Designing a nanobody against a Nannocystis DUF4168 protein

The target was a DUF4168 domain-containing protein from Nannocystis, possibly just one domain of it.

Target sequence: MFLALVVACGGSGGKVDQAVAIAKELREKPDEAEKILGAHQMTAEQWETLMYEIADDPAMAEQFEAGLQKK

Starting nanobody, numbered sequentially along the chain: DVQLVESGGGLVQPGGSLRLSCAASGDIVSNSIMGWYRQAPGKQRELVATIRPDGTTNYADSVKGRFTISRDNAKNTVYLQMNSLRPEDTAVYYCNAFYLRGGVLPEQYWGQGTLVTVSS

Predicted structure:
């Protein structure tokens, strides 16, 4: 049953960490954006939606910015 | 690179009004989530308002009904109209732009801040 795992892995934190990883790949290889997003099973539209969701939430935006600054 | 410059801060009495402006050096306002954040001394920065490219707005509960975010895409400028100001609104107000270069590459820009002081 995946419900308990979803609750334990908890919310927006994991989503933001995934977004940070993708954003770092995009920074390293900007010409391969479609390939990178596709490898994460994500369309450009889904990525845009995720970015707007993060930007509208102060806790997620702070976590995203901090994550991008880590090596 | 893009610069954001805030203006319009100052000293105002409780119940007063101020209008903040944020001018962007690049043509990014129409395609960014633009936002106002504030930070009082010794406190964490908090969201005040955002406006999405499609015009959708979002406000912190503490400012709903008193503050209005708007923009002028032709002037590449975003505004915060602050009415019915209270001493607890005292803070440095920062403009933020969340921009997707090429629709995919996230870039975030911050202004230097403008001080708003609400005091008798």
């Amino acid at each position: 049953m995946f419900l308990a795992l979803v609750v334990a892995c908890g919310g927006s934190g994991g989503k933001v960490d995934q977004a940070v990883a993708i954003a770092k790949e995009l920074r390293e290889k900007p010409d391969e954006a479609e390939k990178i997003l596709g490898a994460h099973q994500m369309t450009a539209e889904q990525w845009e939606t995720l970015m707007y969701e993060i930007a509208d939430d102060p806790a997620m935006a702070e976590q995203f910015e901090a994550g991008l600054q880590k090596k | 690179d893009v610069q954001l410059v805030e203006s319009g801060g100052g000293l105002v009495q409780p119940g007063g009004s101020l209008r903040l402006s944020c001018a962007a050096s690049g043509d990014i306002v129409s395609n960014s989530i633009m936002g106002w954040y504030r930070q009082a001394p010794g406190k964490q920065r908090e969201l005040v308002a955002t406006i999405r490219p499609d015009g959708t707005t979002n406000y912190a509960d503490s400012v709903k009904g008193r503050f209005t975010i708007s923009r002028d895409n032709a002037k590449n400028t975003v505004y915060l109209q602050m009415n019915s100001l209270r001493p607890e609104d005292t803070a440095v107000y920062y403009c933020n732009a969340f921009y997707l270069r090429g629709g995919v590459l996230p870039e975030q820009y911050w202004g230097q801040g403008t001080l708003v002081t609400v005091s008798s």

Every structure and outcome here reflects how a computer model saw the interface, and none was measured in a laboratory.

The first candidate was T50L+R52G+N58D+L100N. In the binder's CDR2, T50 hydrogen-bonded to target D56, N58 grazed it, and R52 formed a salt bridge with it while lying against target Y52. In CDR3, L100 touched target E48 and M51. The result was a large predicted loss, with no reliable binding position. Removing the polar partners of D56 while adding a negative charge nearby was probably costly, though no single change could be blamed.

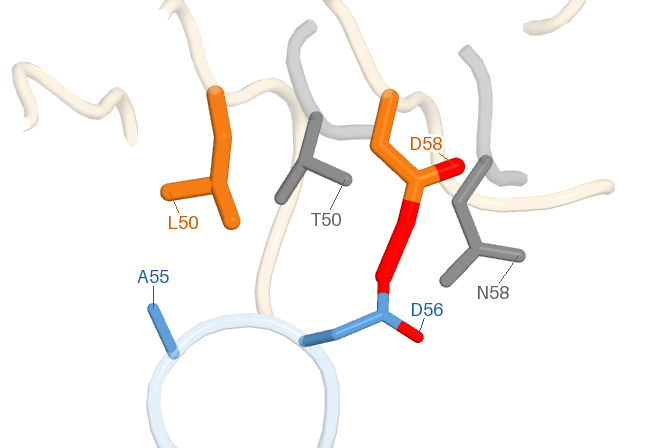
Binder changes N58D and T50L near target A55 and D56, with old side chains in gray, new ones in orange and target residues in blue. These views use one predicted model apiece and draw its polar contacts as dashes; a bond that most other predictions lack is treated as absent in the text.

Next came I33Y+P106L, again made from the starting design. I33, in CDR1, rested against target Y52 and A55, and P106, in CDR3, nestled among target A23, W47, M51 and F64. A large predicted loss followed, and the nanobody could not be placed with confidence. Tyrosine may have been too bulky, or the loop may have needed proline's rigidity.

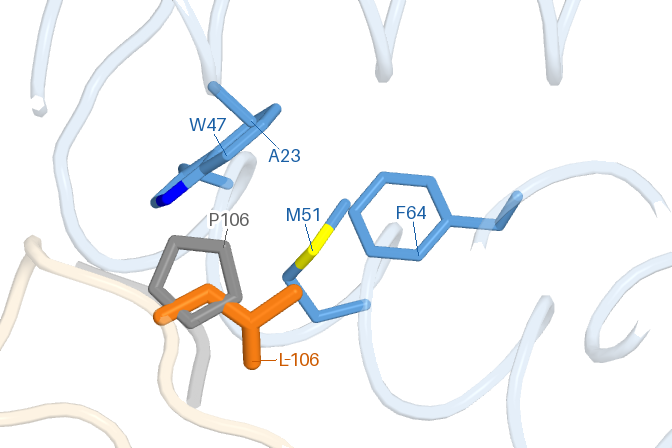
P106L beside target A23, W47, M51 and F64.

I33L on its own altered the residue facing target Y52 and A55. It gave a predicted gain and became the running best. Leucine kept those contacts and also reached target D56, while binder framework residue L47 shifted from target P58 to D56. Leucine and isoleucine are the same size but branch at different points, so a better fit of shape was the likely reason.

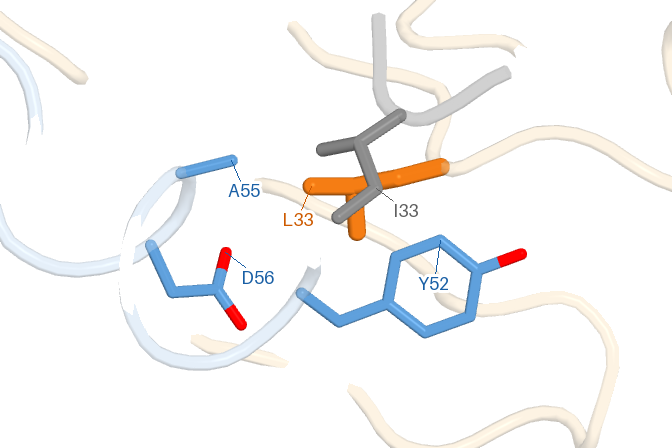
I33L beside target Y52, A55 and D56.

L33A+R52S+P53Q changed the leucine touching target Y52, A55 and D56, the arginine paired with D56, and a CDR2 proline that met Y52. This was a large predicted loss, leaving no dependable structure of the complex. Shortening both L33 and R52 plausibly took away hydrophobic cover and charge pairing from the same patch.

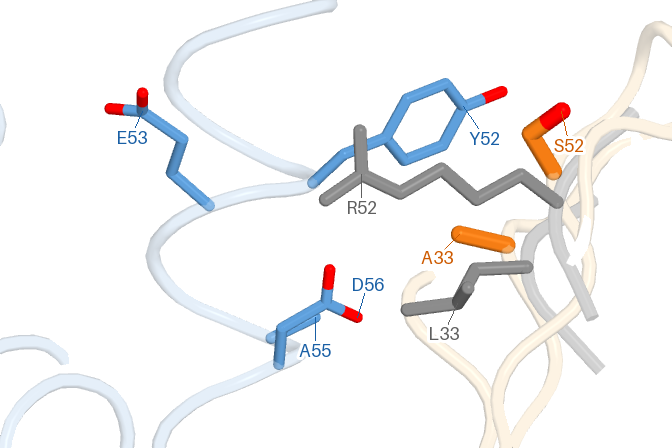
L33A and R52S near target Y52, E53, A55 and D56.

In L33F+P53E+N58Y+L105S, the first three positions bordered the target's Y52 to D56 stretch, while L105, in CDR3, touched target L26 and R27. The candidate suffered a large predicted loss, and its placement was uncertain. Crowding by the new rings, or a glutamate facing an acidic surface, could have contributed.

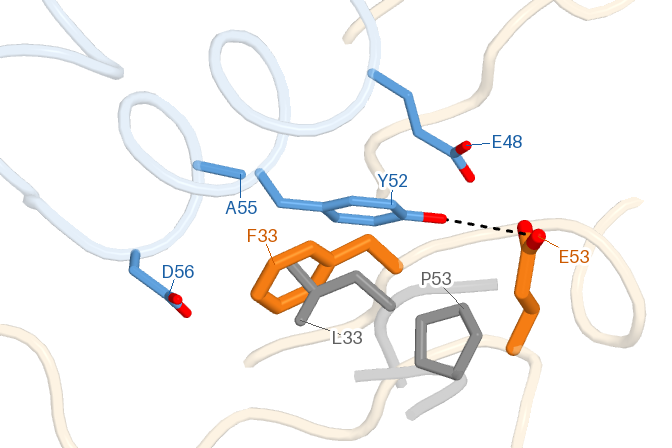
L33F and P53E near target E48, Y52, A55 and D56.

L33A was then tried alone, at the position contacting target Y52, A55 and D56. The outcome was a predicted loss. Alanine held only Y52, although binder L100 picked up Y52 too and binder L47 moved back from target D56 to P58. A methyl group was apparently too short to span the surface that leucine had covered.

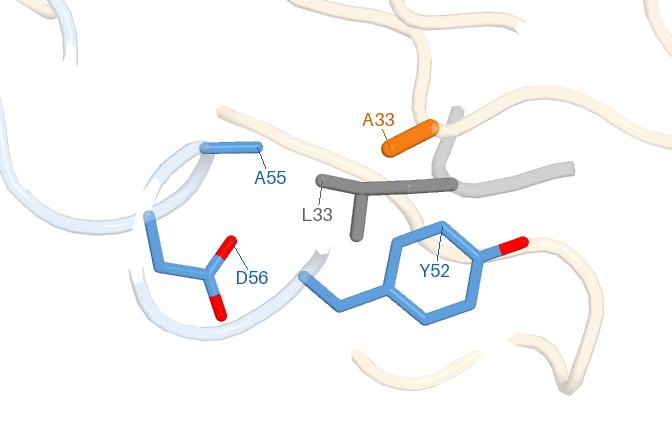
L33A beside target Y52, A55 and D56.

R52W+G103L+V104D replaced the arginine that met target Y52 and D56, together with two CDR3 residues. G103 brushed target W47, and V104 lay against target A33 and W47, with a hydrogen bond from its backbone to the latter. It brought a large predicted loss and no trustworthy binding arrangement. Tryptophan could not form the salt bridge, and aspartate was probably ill suited to a hydrophobic site.

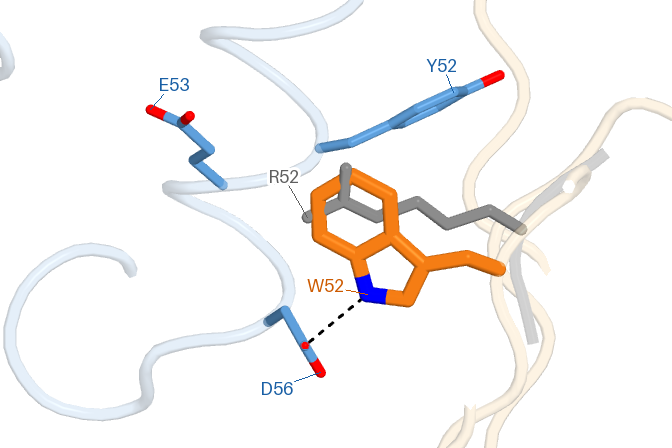
R52W near target Y52, E53 and D56.

The following candidate was L33S+P53K+G103A+P106V. L33 and P53 shared target Y52, with L33 extending to A55 and D56; G103 skimmed target W47, and P106 touched target M51 and F64. Here the predicted loss was large, and the complex remained ill defined. Serine probably shared alanine's short reach at 33, but its effect could not be separated from the others.

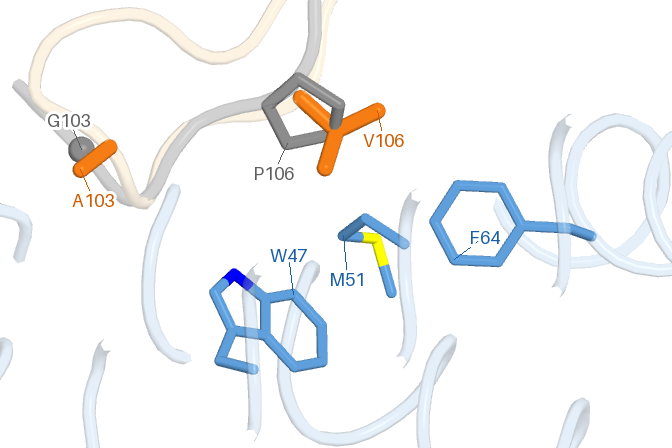
P106V and G103A near target W47, M51 and F64.

Y99R+L100M+G103H+L105Y lay entirely within CDR3. Y99 had no steady partner, L100 touched target E48 and M51, G103 just reached target W47, and L105 met target L26 and R27. Together they produced a predicted gain and the new running best. M100 stretched across target W47, E48, M51 and Y52, and its backbone hydrogen-bonded to Y52. H103 hydrogen-bonded to target E48, Y105 leaned on target P30 and hydrogen-bonded to its backbone, and R99 only grazed Y52. Binder V104 traded its packing against target A33 and W47 for L26, and P106 lost target M51. Broader coverage of the W47 to Y52 helix face may have helped, but this candidate alone could not apportion the credit.

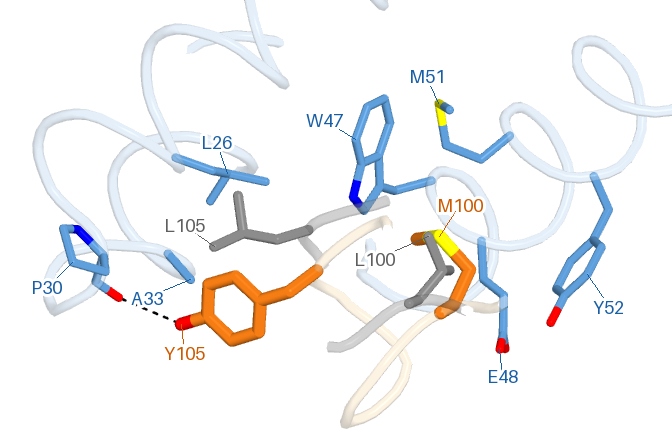
L100M and L105Y among target L26, P30, A33, W47, E48, M51 and Y52.

M100L reverted only the methionine that spanned target W47, E48, M51 and Y52. The predicted loss was large. Leucine retained just E48 and M51, and the backbone hydrogen bond disappeared. Binder H103 also stopped packing against target E48, and binder Q108 lost a hydrogen bond to target E65. Methionine's longer, unbranched side chain seemed to reach along the helix in a way leucine could not.

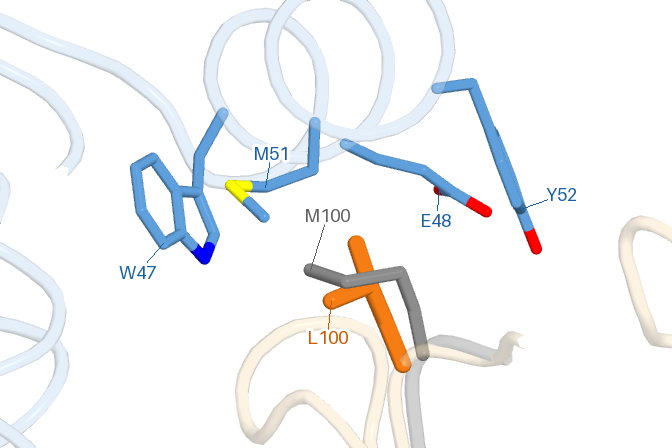
M100L beside target W47, E48, M51 and Y52.

T56G+Y105F paired a CDR2 residue that had no lasting target contact with the tyrosine bonded to the backbone of target P30. A predicted gain made this the running best. F105 lacked the hydroxyl for that bond but touched both target L26 and P30, while G56 stayed clear of the target. Elsewhere, binder R52 settled against target D56, and P106 regained target M51. Either the ring's hydrophobic contact or extra freedom in CDR2 could have been responsible.

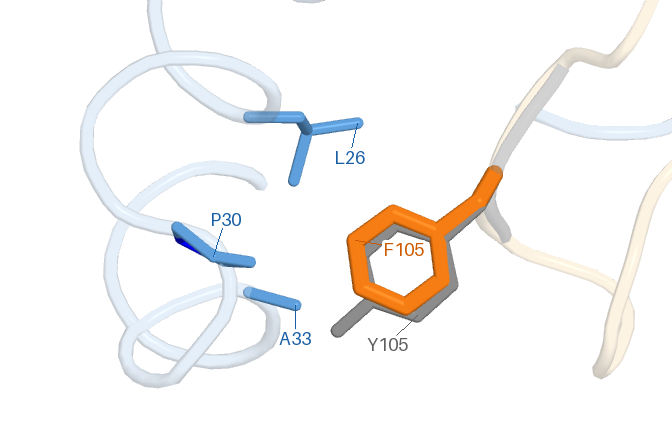
Y105F near target L26, P30 and A33.

In T50S+Y59W+P106V, the binder's T50 had hydrogen-bonded and packed against target D56, Y59 had brushed target P58, and P106 had touched target W47 and M51. The candidate showed a large predicted loss, with no convincing placement. Serine preserved a hydroxyl, so the missing methyl group, the added bulk at 59 and the loss of proline were all possible causes.

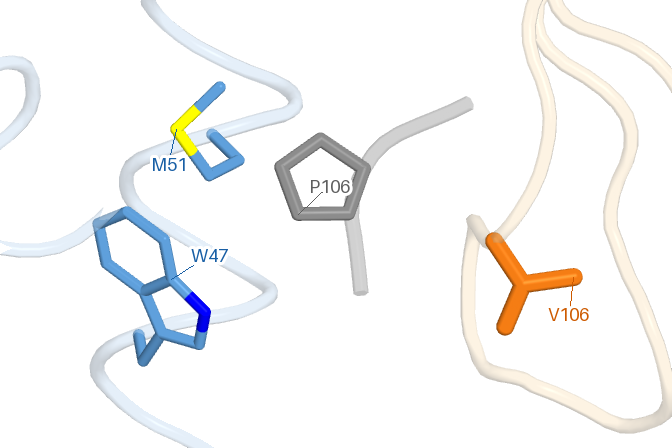
P106V near target W47 and M51, with the variant laid onto the earlier design's pose.

P53V+F105Y+Q108F changed a proline that by then had no steady contact, the ring against target L26 and P30, and a CDR3 glutamine hydrogen-bonded to target E65. It yielded a predicted gain and was carried forward as the running best. F108 lay against target M51 and F64, Y105 recovered its bond to the P30 backbone, and V53 made no steady contact. Binder framework residue R45 gained a salt bridge with E65. Covering a hydrophobic patch while arginine took over the glutamate was a plausible explanation, although Q108F was not tested alone.

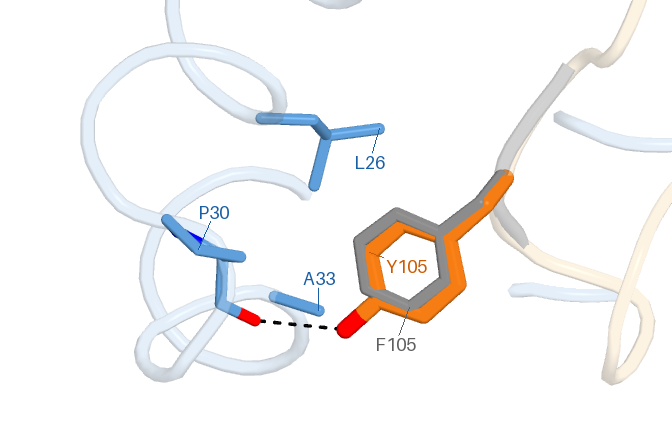
F105Y near target L26, P30 and A33.

Y105T+P106W altered the neighboring residues that held target P30 and W47, respectively. A large predicted loss resulted. T105 had no steady partner, whereas W106 reached target A23, L26, W47 and M51. Despite a few new contacts elsewhere, binder M100 lost target W47, F108 lost target F64, and framework Q44 lost target E62. The big ring may have displaced its neighbors, a reminder that more contact at one position need not improve the whole interface.

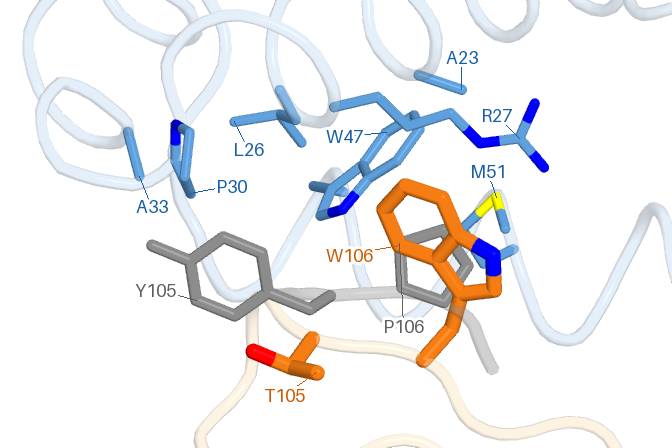
P106W and Y105T among target A23, L26, R27, P30, A33, W47 and M51.

H103G removed the side chain that touched and hydrogen-bonded to target E48. The prediction was essentially unchanged, and the running best kept its histidine. Glycine only skimmed target A44, W47 and E48; binder N58 gained a hydrogen bond to target D56, and Q44 lost target E62. The bond to E48 probably added little, as often happens when water can satisfy the same polar groups.

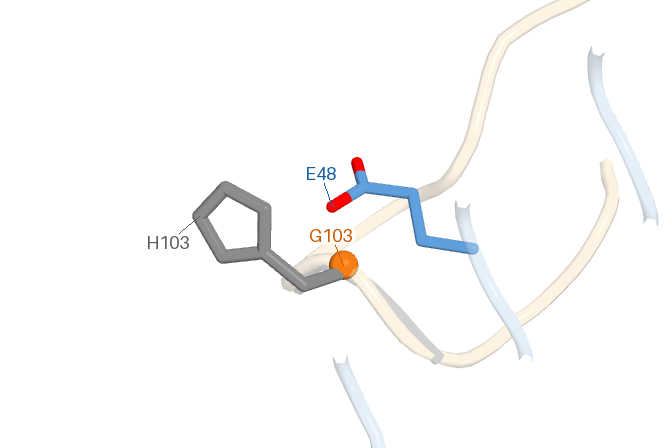
H103G beside target E48.

M100L was tried again in this newer background, where methionine still spanned target W47, E48, M51 and Y52. It came out as a predicted loss, milder than before. This time leucine kept E48, M51, Y52 and the backbone hydrogen bond, and binder Y105 gained target L26. W47 was the contact that leucine missed on both occasions, suggesting that reaching it was part of methionine's advantage.

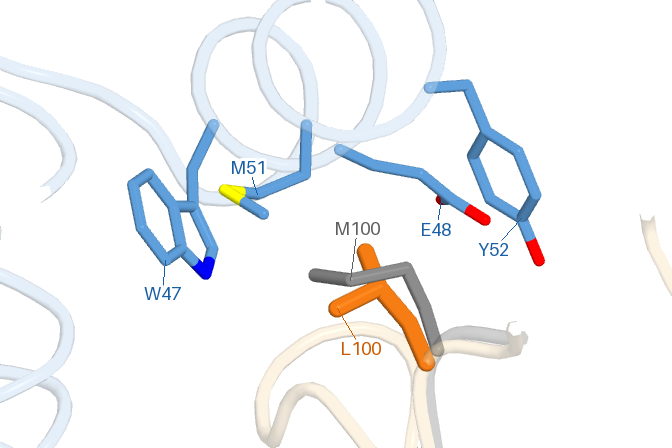
M100L beside target W47, E48, M51 and Y52.

The overall best was therefore the design produced by P53V+F105Y+Q108F. Relative to the start it carried I33L+P53V+T56G+Y99R+L100M+G103H+L105Y+Q108F, a large predicted gain with a confidently modelled interface.

Final sequence: DVQLVESGGGLVQPGGSLRLSCAASGDIVSNSLMGWYRQAPGKQRELVATIRVDGGTNYADSVKGRFTISRDNAKNTVYLQMNSLRPEDTAVYYCNAFRMRGHVYPEFYWGQGTLVTVSS

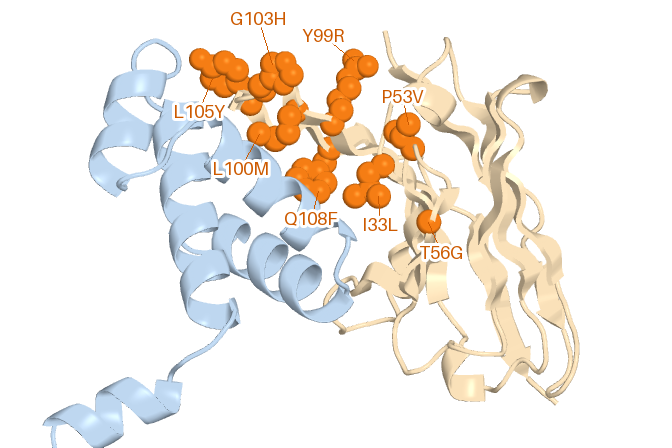
The whole final complex, with the target in pale blue, the binder in pale orange and side chains that differ from the start as orange spheres.

For this target, the predictions favored hydrophobic side chains of the right shape along its W47, M51, Y52, A55 and F64. The clearest evidence was for leucine at binder position 33, over isoleucine or alanine, and methionine at 100, over leucine. Binder F98 and F108 covered more of that surface, and V104 touched target L26 while its backbone bonded to W47. Gains included either tyrosine or phenylalanine at 105, against target P30, and position 103 accepted histidine or glycine about equally.

Around that core, the favored designs met the target's acidic residues with polar or positive partners: binder T50, R52 and N58 at target D56, and binder R45 at target E65. The predictions argued against shrinking position 33 or putting leucine at 100. They also suggested leaving binder T50, R52 and P106 alone, since every candidate that replaced one was a large predicted loss, though always alongside other changes.